# Side-chain requirements of a minibinder against an XRE family regulator

The target was a bacterial transcriptional regulator of the XRE family, possibly represented here by a single domain.

Target sequence: MIIGYSEDDIPFQSRITYPMIRWIRLSKNLTQEQFGQACRIDQSVLTRIETGEIDLSLNYESRILKGCKRLNISDHTIQSIKELVQQTGE

The site comprised two largely helical stretches of the target, from Arg22 to Asn29 and from Asn72 to Glu90. A 90-residue minibinder approached it mainly through its second and third helices.

Starting binder sequence: SNMTPEEKLEALIEEMENSDDKKVRKRARKLRKDAAKLKKAKTKEEIDNYADLVSVGLYKYQDYLKREGMFGSFPAIPKVLAYAKKLQAQ

Here is the predicted structure of the unmutated complex.
Amino acid sequence: MIIGYSEDDIPFQSRITYPMIRWIRLSKNLTQEQFGQACRIDQSVLTRIETGEIDLSLNYESRILKGCKRLNISDHTIQSIKELVQQTGE
Amino acid sequence: SNMTPEEKLEALIEEMENSDDKKVRKRARKLRKDAAKLKKAKTKEEIDNYADLVSVGLYKYQDYLKREGMFGSFPAIPKVLAYAKKLQAQ
């Protein structure tokens, strides 16, 4: 599929990418240890996910999105961060 | 120093708006919009959303300053981050 659909119509496209995760965490001023606890991900694994050394699997993505809900990181914040990263590649 | 955190945030945004780097100027426009929304916010959800996004903008600028070796504004950034966090606690 190339044309005529929105991201809302793509069930297999991830909601987050690894460059976003640092900014999602820092939106709440959290260390990797603190964010990892909320996501149920060991800090050493989270560090490697943030750098892209470990692939952001569907399982890890699900855990991170659940952590966001526990931390009251809104979908609005996540979408704004996605846009910021896409515009600058940062 | 003698500046309130709100005055420090304004000064940081003005510094970013006057940067020679177009990416920094673009981030300044986003940060100014988020800060204005935060100032006008009336619900806890609005405060949380825009305080989170202000924090992201400040961390991105901090990373930029570190990368470029420009340390003059470093001391103000933690104070403004603490202010954003304090607003979330209201």

All structures and binding outcomes described here came from computation, and none from experiment. Each candidate was built on the best design so far and compared with it, and its mutations were carried forward only where stated.

## 1. Arg27→His and Lys60→Met

In the starting binder, Arg27 on helix 2 formed a salt bridge with target Glu90, while Lys60 on helix 3 lay against target Trp23 and Leu84. Swapping in Arg27→His and Lys60→Met gave a far stronger predicted binder, and both were carried forward.

His27 made no lasting contact, Met60 kept both of the lysine's partners, and binder Lys30 now reached target Leu84. Methionine plausibly suited this nonpolar patch better than a charged side chain, although this candidate could not separate the two mutations.

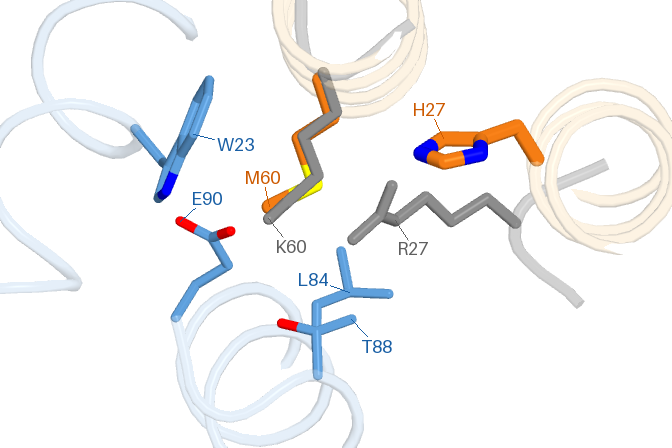
Lys60→Met and Arg27→His, with old side chains in gray, new ones in orange, and target Trp23, Leu84, Thr88 and Glu90 in blue. In every panel, a dashed line is a polar contact in that particular model; some don't hold up in repeat predictions, and the text doesn't count them.

## 2. Tyr59→Ile and Lys85→Met

Tyr59 on helix 3 rested against target Trp23, Leu26 and Asn29 and hydrogen-bonded to the last, which Lys85 on helix 4 also touched. With Tyr59→Ile and Lys85→Met, predicted binding fell sharply.

Met85 still met target Asn29, but Ile59 did not, and binder Ser55 lost its contact with target Ser27. Isoleucine's shorter reach and lack of a hydroxyl offered the likelier explanation.

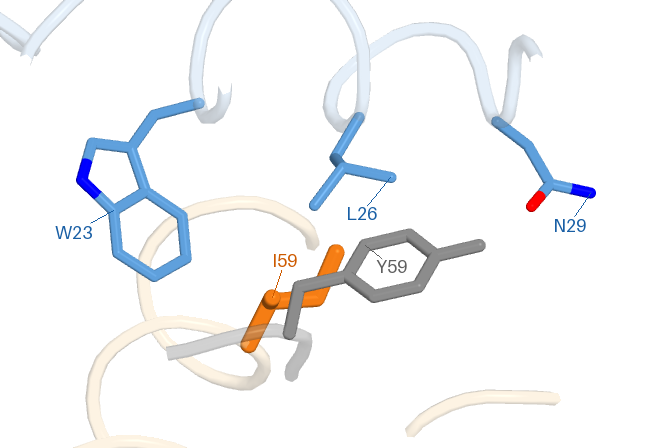
Tyr59→Ile beside target Trp23, Leu26 and Asn29.

## 3. Leu53→His

Leu53 on helix 3 sat against target Thr77 and Ser80. When Leu53→His went ahead, the best design so far remained much the better predicted binder.

No reliable bound arrangement emerged, so new contacts could not be assigned. A rigid, polar ring may have fitted poorly into a space suited to leucine.

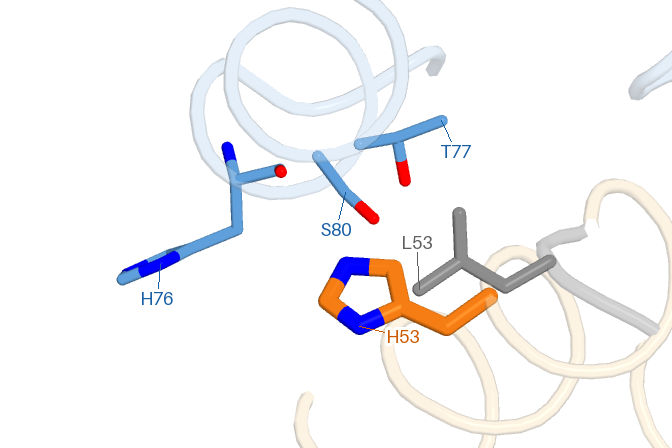
Leu53→His beside target His76, Thr77 and Ser80.

## 4. Asn49→Thr

Asn49 on helix 3 hydrogen-bonded to target Ser74 and touched target His76. Introducing Asn49→Thr left predicted binding about equally good, and asparagine was retained.

Thr49 reproduced both interactions, suggesting that one small polar residue could stand in for the other.

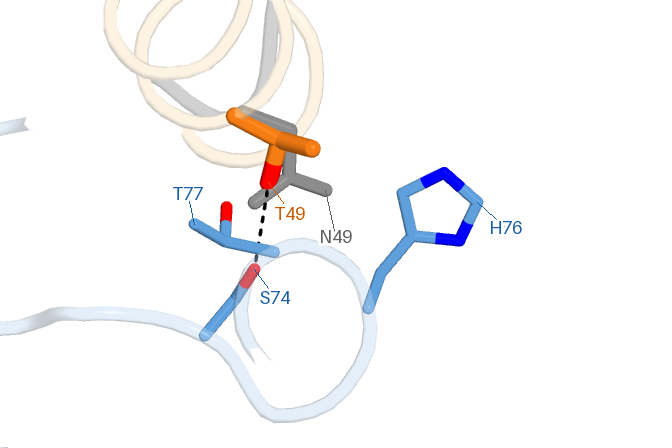
Asn49→Thr with target Ser74, His76 and Thr77.

## 5. Tyr59→Arg and Pro78→Ala

Tyr59 spanned target Trp23, Leu26 and Asn29, whereas Pro78 on helix 4 had no persistent partner. With Tyr59→Arg and Pro78→Ala in place, computed binding went down.

Arg59 still touched target Trp23 and Leu26 and hydrogen-bonded to Asn29, but no longer packed against that asparagine. A flexible, charged chain may have been an incomplete substitute for the ring. Ala78 gained no contact, though an indirect effect remained possible.

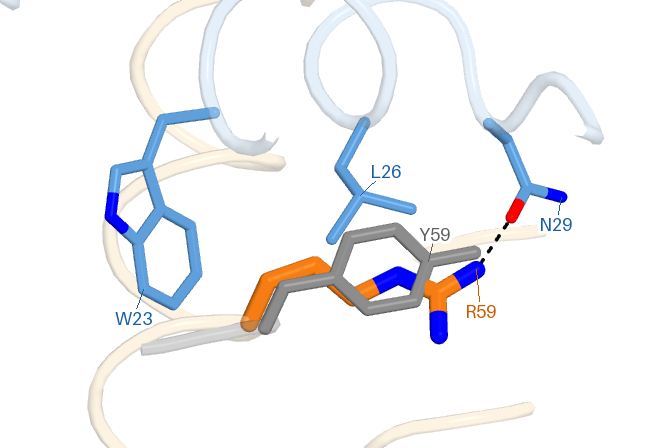
Tyr59→Arg with target Trp23, Leu26 and Asn29.

## 6. Lys8→Ala and His27→Arg

Neither Lys8 on helix 1 nor His27 on helix 2 engaged the target consistently. Once Lys8→Ala and His27→Arg were made, the best design so far was outperformed in predicted binding, and both mutations were kept.

The restored Arg27 regained its salt bridge with target Glu90 and hydrogen-bonded to the backbone and side chain of target Thr88. Binder Lys23 also reached that threonine, while binder Asn49 left target His76. Since Ala8 made no contact, arginine was the more probable contributor, which suggested that the first candidate had gained through Met60.

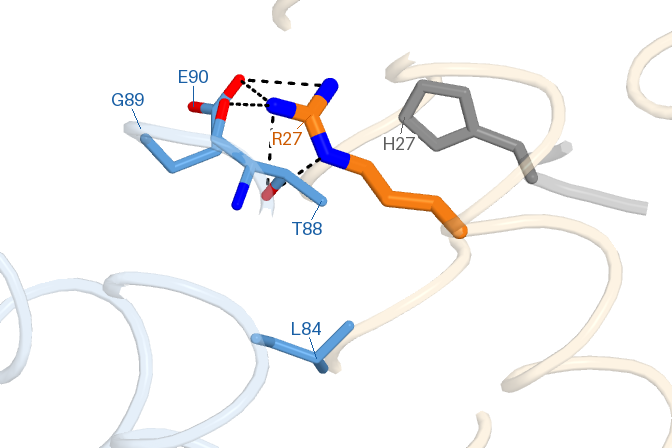
His27→Arg near target Leu84, Thr88, Gly89 and Glu90.

## 7. Gln88→Arg

Gln88 on binder helix 4 only grazed target Lys28. Swapping in Gln88→Arg produced a stronger predicted binder, which became the best design so far.

Arg88 hydrogen-bonded to target Asn29 and to the backbone of target Ser27. Its length and multiple donors apparently outweighed the cost of bringing a positive charge close to target Lys28.

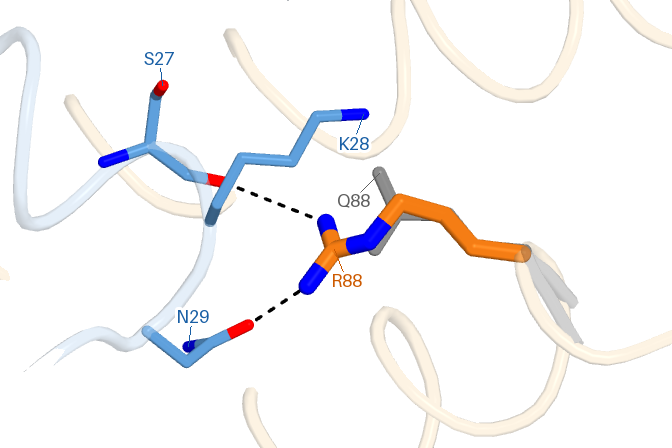
Gln88→Arg near target Ser27, Lys28 and Asn29.

## 8. Leu81→Val

Leu81 on helix 4 made marginal contact with target Asn29. With Leu81→Val, modelled binding declined.

Val81 was similarly peripheral, so its own contacts did not explain the result. Elsewhere, binder Arg88 lost its bond to target Asn29 and binder Lys26 left target Thr88, although binder Ser55 met target Ser27. The shorter, β-branched valine may have altered how helix 4 was seated.

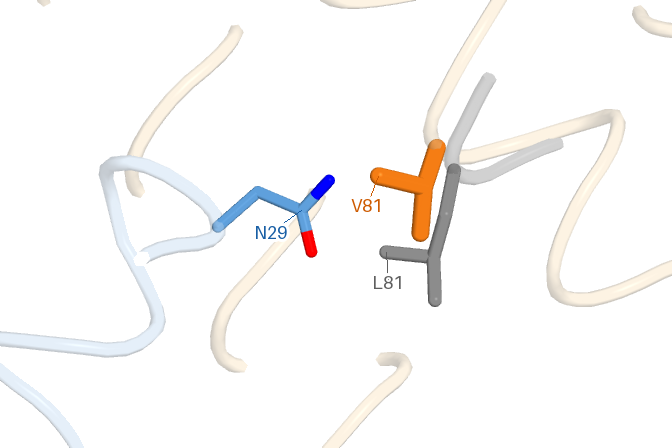
Leu81→Val beside target Asn29.

## 9. Ser1→Gln and Leu53→Ala

Ser1, at the binder's amino terminus, had no stable partner, while Leu53 covered target Thr77 and Ser80. After Ser1→Gln and Leu53→Ala, the best design so far was still predicted to bind far better.

Gln1 stayed unengaged, and Ala53 scarcely reached the target. Binder Lys30 gained polar contacts with target Ser80 and Glu83, but several others disappeared, including the bond from binder Asn49 to target Ser74. Together with the histidine result, this suggested that position 53 needed nonpolar bulk.

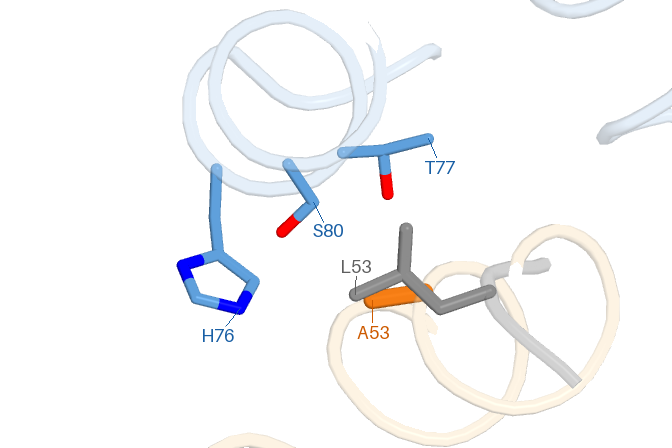
Leu53→Ala with target His76, Thr77 and Ser80.

## 10. Asn49→Ile

Asn49 now contributed only its hydrogen bond to target Ser74. Introducing Asn49→Ile gave a roughly equivalent predicted binder, and the mutation was not adopted.

Ile49 lay against target Ser74 and His76 without the hydrogen bond. Either that bond mattered little or the added packing compensated for it.

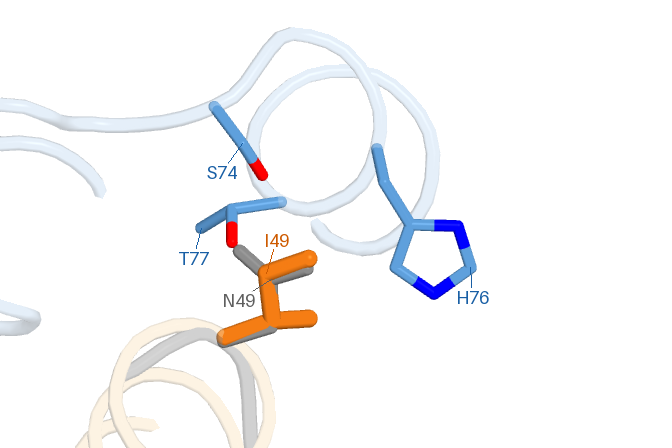
Asn49→Ile beside target Ser74, His76 and Thr77.

## 11. Tyr50→Arg and Arg67→Pro

On helix 3, Tyr50 leaned on target His76 and Arg67 formed a salt bridge with target Glu90. With Tyr50→Arg and Arg67→Pro, predicted binding dropped steeply.

Arg50 merely brushed the histidine, Pro67 had no partner, and binder Arg88 lost its bond to target Asn29. The missing ring, the lost charge pair and proline's tendency to distort helices could each have contributed.

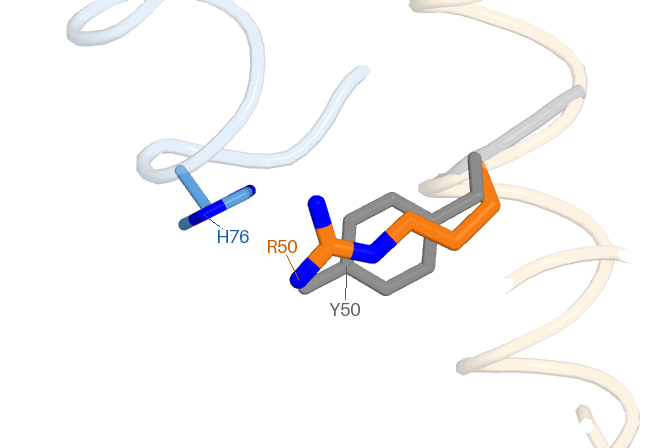
Tyr50→Arg beside target His76.

## 12. Lys26→Ser and Asp63→Val

Lys26 on helix 2 lay along target Gln87 and Thr88, while Asp63 on helix 3 formed a salt bridge with target Arg22 and touched target Trp23. When Lys26→Ser and Asp63→Val went ahead, the best design so far remained the better predicted binder.

Ser26 held neither contact, and Val63 retained only the tryptophan. Removing the acid opposite target Arg22 was a plausible cause, although its effect was not isolated.

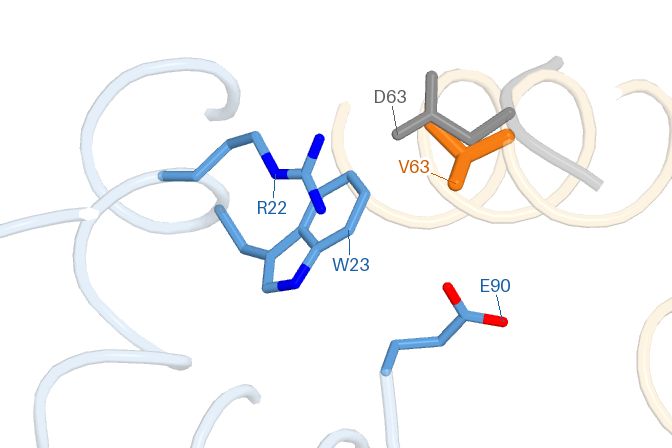
Asp63→Val near target Arg22, Trp23 and Glu90.

## 13. Tyr50→His and Tyr59→Val

Tyr50 contacted target His76, and Tyr59 linked target Trp23, Leu26 and Asn29. Swapping in Tyr50→His and Tyr59→Val left a far weaker predicted binder.

His50 made no lasting contact. Val59 kept the two nonpolar partners, but neither it nor binder Arg88 hydrogen-bonded to target Asn29. Both replacements were probably too short to reproduce the tyrosines' interactions.

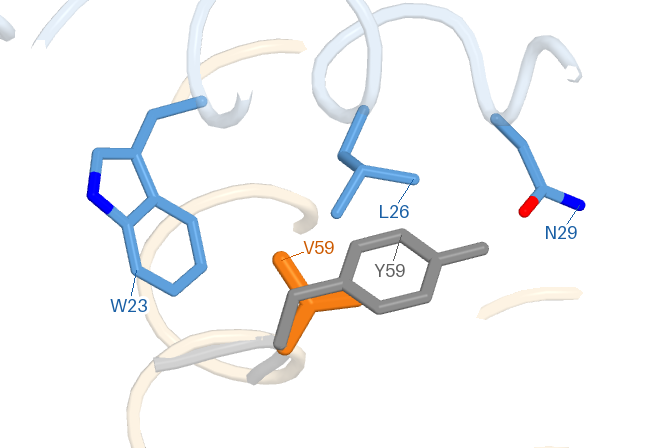
Tyr59→Val with target Trp23, Leu26 and Asn29.

## 14. Asp48→Ser and Met60→Leu

Asp48 on helix 3 lay just within reach of target Lys28, and Met60 touched target Trp23, Leu84 and Glu90. With Asp48→Ser and Met60→Leu, computed binding went down.

Ser48 hydrogen-bonded to the lysine and Leu60 kept all three partners, yet binder Lys23, Lys26 and Lys30 each lost a contact. Branched leucine may have shifted the fit of helix 2, or removing a negative charge near target Lys28 may have been costly.

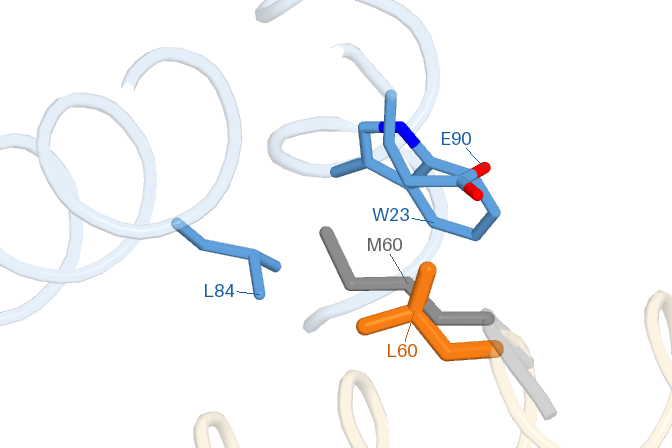
Met60→Leu beside target Trp23, Leu84 and Glu90.

## 15. Lys26→Pro and Tyr59→Thr

Lys26 met target Gln87 and Thr88, while Tyr59 engaged target Trp23, Leu26 and Asn29. Against the candidate carrying Lys26→Pro and Tyr59→Thr, the best design so far kept a large predicted advantage.

Pro26 only skimmed its partners, Thr59 retained target Trp23 alone, and binder Val56 parted from target Ile81. Strain in helix 2 may have compounded the loss of the tyrosine.

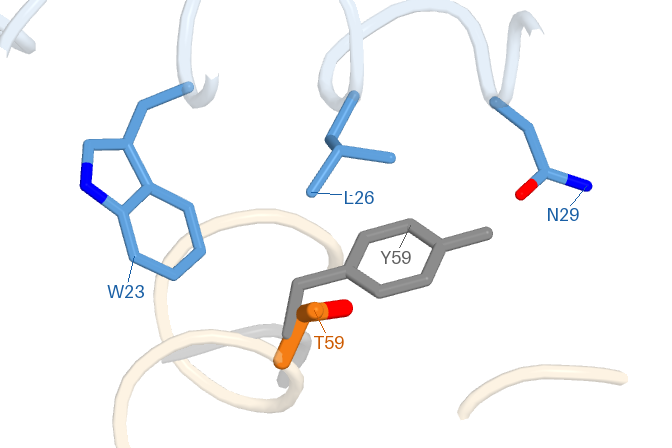
Tyr59→Thr near target Trp23, Leu26 and Asn29.

## 16. Asn49→Ile and Met60→Lys

Asn49 bonded to target Ser74, and Met60 lay among target Trp23, Leu84 and Glu90. Introducing Asn49→Ile and Met60→Lys gave a much weaker predicted binder.

Ile49 packed as before. Lys60 gained a salt bridge with target Glu90, but binder Lys23 and Lys26 lost their packing around target Gln87 and Thr88. Because Asn49→Ile alone had been neutral, the loss pointed to position 60, where the bridge apparently could not repay placing a charge beside nonpolar residues.

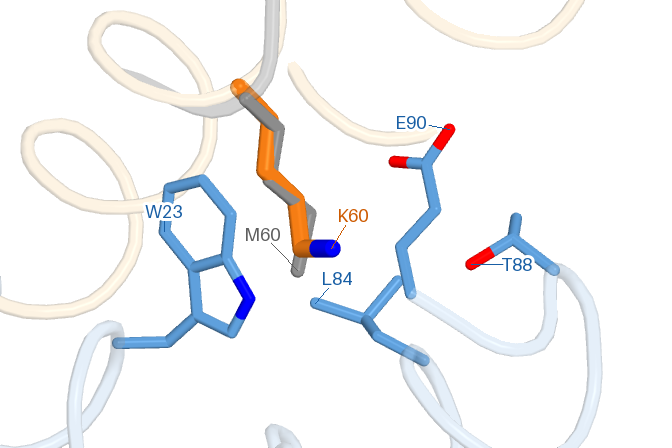
Met60→Lys with target Trp23, Leu84, Thr88 and Glu90.

## 17. Tyr50→Gln and Arg67→Tyr

Tyr50 rested on target His76, and Arg67 paired with target Glu90. With Tyr50→Gln and Arg67→Tyr, modelled binding fell greatly.

Gln50 hardly met the histidine, Tyr67 found no stable partner, and binder Lys23 and Lys26 lost contacts. A large loss thus occurred without proline, suggesting that the ring at position 50, the charge at position 67, or both mattered.

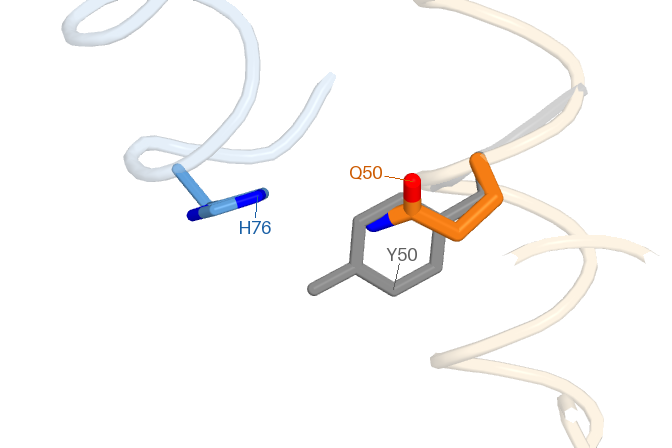
Tyr50→Gln beside target His76.

## 18. Lys26→Thr

Lys26 lay against target Gln87 and Thr88. When Lys26→Thr went ahead, the best design so far was approximately matched in predicted binding and stayed in place.

Thr26 kept only target Thr88, while binder Tyr59 gained packing against target Asn29. Neither lysine's length nor its charge appeared essential here, which lent some support to Asp63→Val as the costlier mutation in candidate 12.

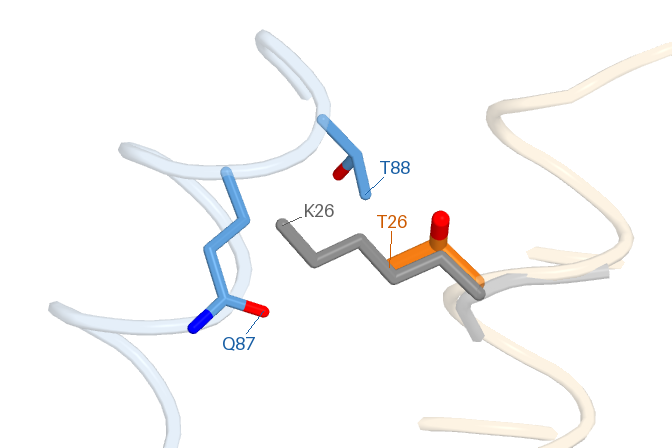
Lys26→Thr near target Gln87 and Thr88.

## 19. Ser55→Gln

Ser55 on helix 3 lightly touched target Leu26, Ser27 and Asn29. Swapping in Ser55→Gln left a weaker predicted binder.

Gln55 hydrogen-bonded to the backbone of target Ser27, but binder Arg88 lost its bond to target Asn29. The longer side chain may have crowded a region that the arginine already served.

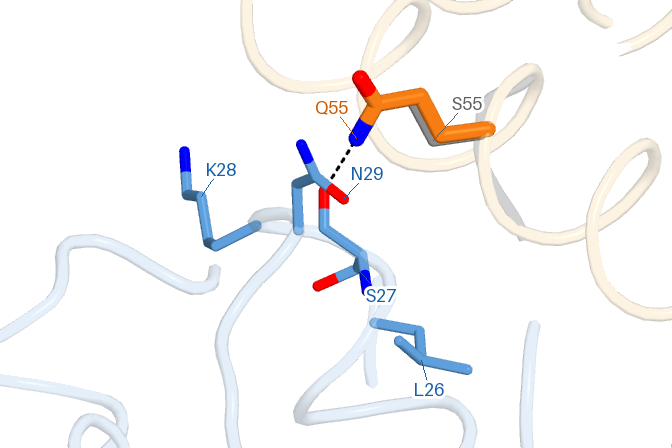
Ser55→Gln with target Leu26, Ser27, Lys28 and Asn29.

## The resulting design and the target's preferences

Candidate 7 was the best overall and was predicted to bind far better than the start. It carried Lys8→Ala, Lys60→Met and Gln88→Arg, with position 27 returned to arginine, and its interface was modelled with confidence.

Final binder sequence: SNMTPEEALEALIEEMENSDDKKVRKRARKLRKDAAKLKKAKTKEEIDNYADLVSVGLYMYQDYLKREGMFGSFPAIPKVLAYAKKLRAQ

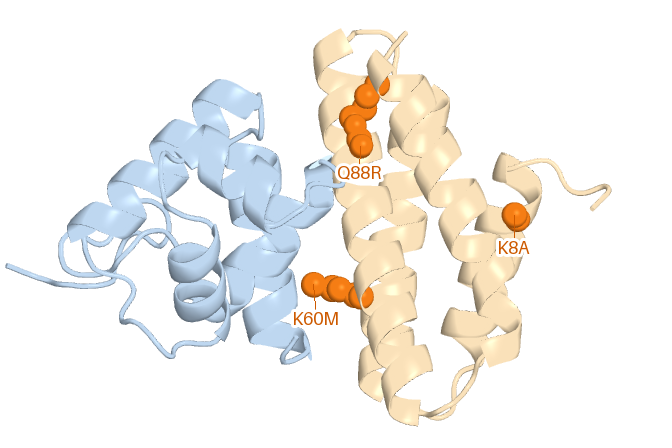
The final complex, with the target in pale blue, the binder in pale orange and side chains differing from the start as orange spheres.

The predictions favored a nonpolar core on binder helix 3, with leucine at 53 against target Thr77 and Ser80, and flexible, uncharged methionine at 60 against target Trp23 and Leu84. Binder Val56 lay between them but was never varied. Tyrosine appeared preferable at 50, against target His76, and at 59, where it combined packing with a hydrogen bond to target Asn29, although both were altered only in paired mutations.

Around this core, the predictions favored long donors and complementary charges. The clearest case was arginine at binder position 88, reaching target Ser27 and Asn29. Paired mutations also supported arginines at 27 and 67 facing target Glu90, and aspartate at 63 facing target Arg22. Binder position 49 tolerated threonine or isoleucine, and 26 tolerated threonine.

The changes to avoid, on these predictions, were a small or polar residue at binder position 53, lysine at 60, replacement of either tyrosine and, less certainly, new prolines in the contacting helices. Glutamine at 55 and valine at 81 were also disfavored, possibly because each disturbed the bond between binder Arg88 and target Asn29.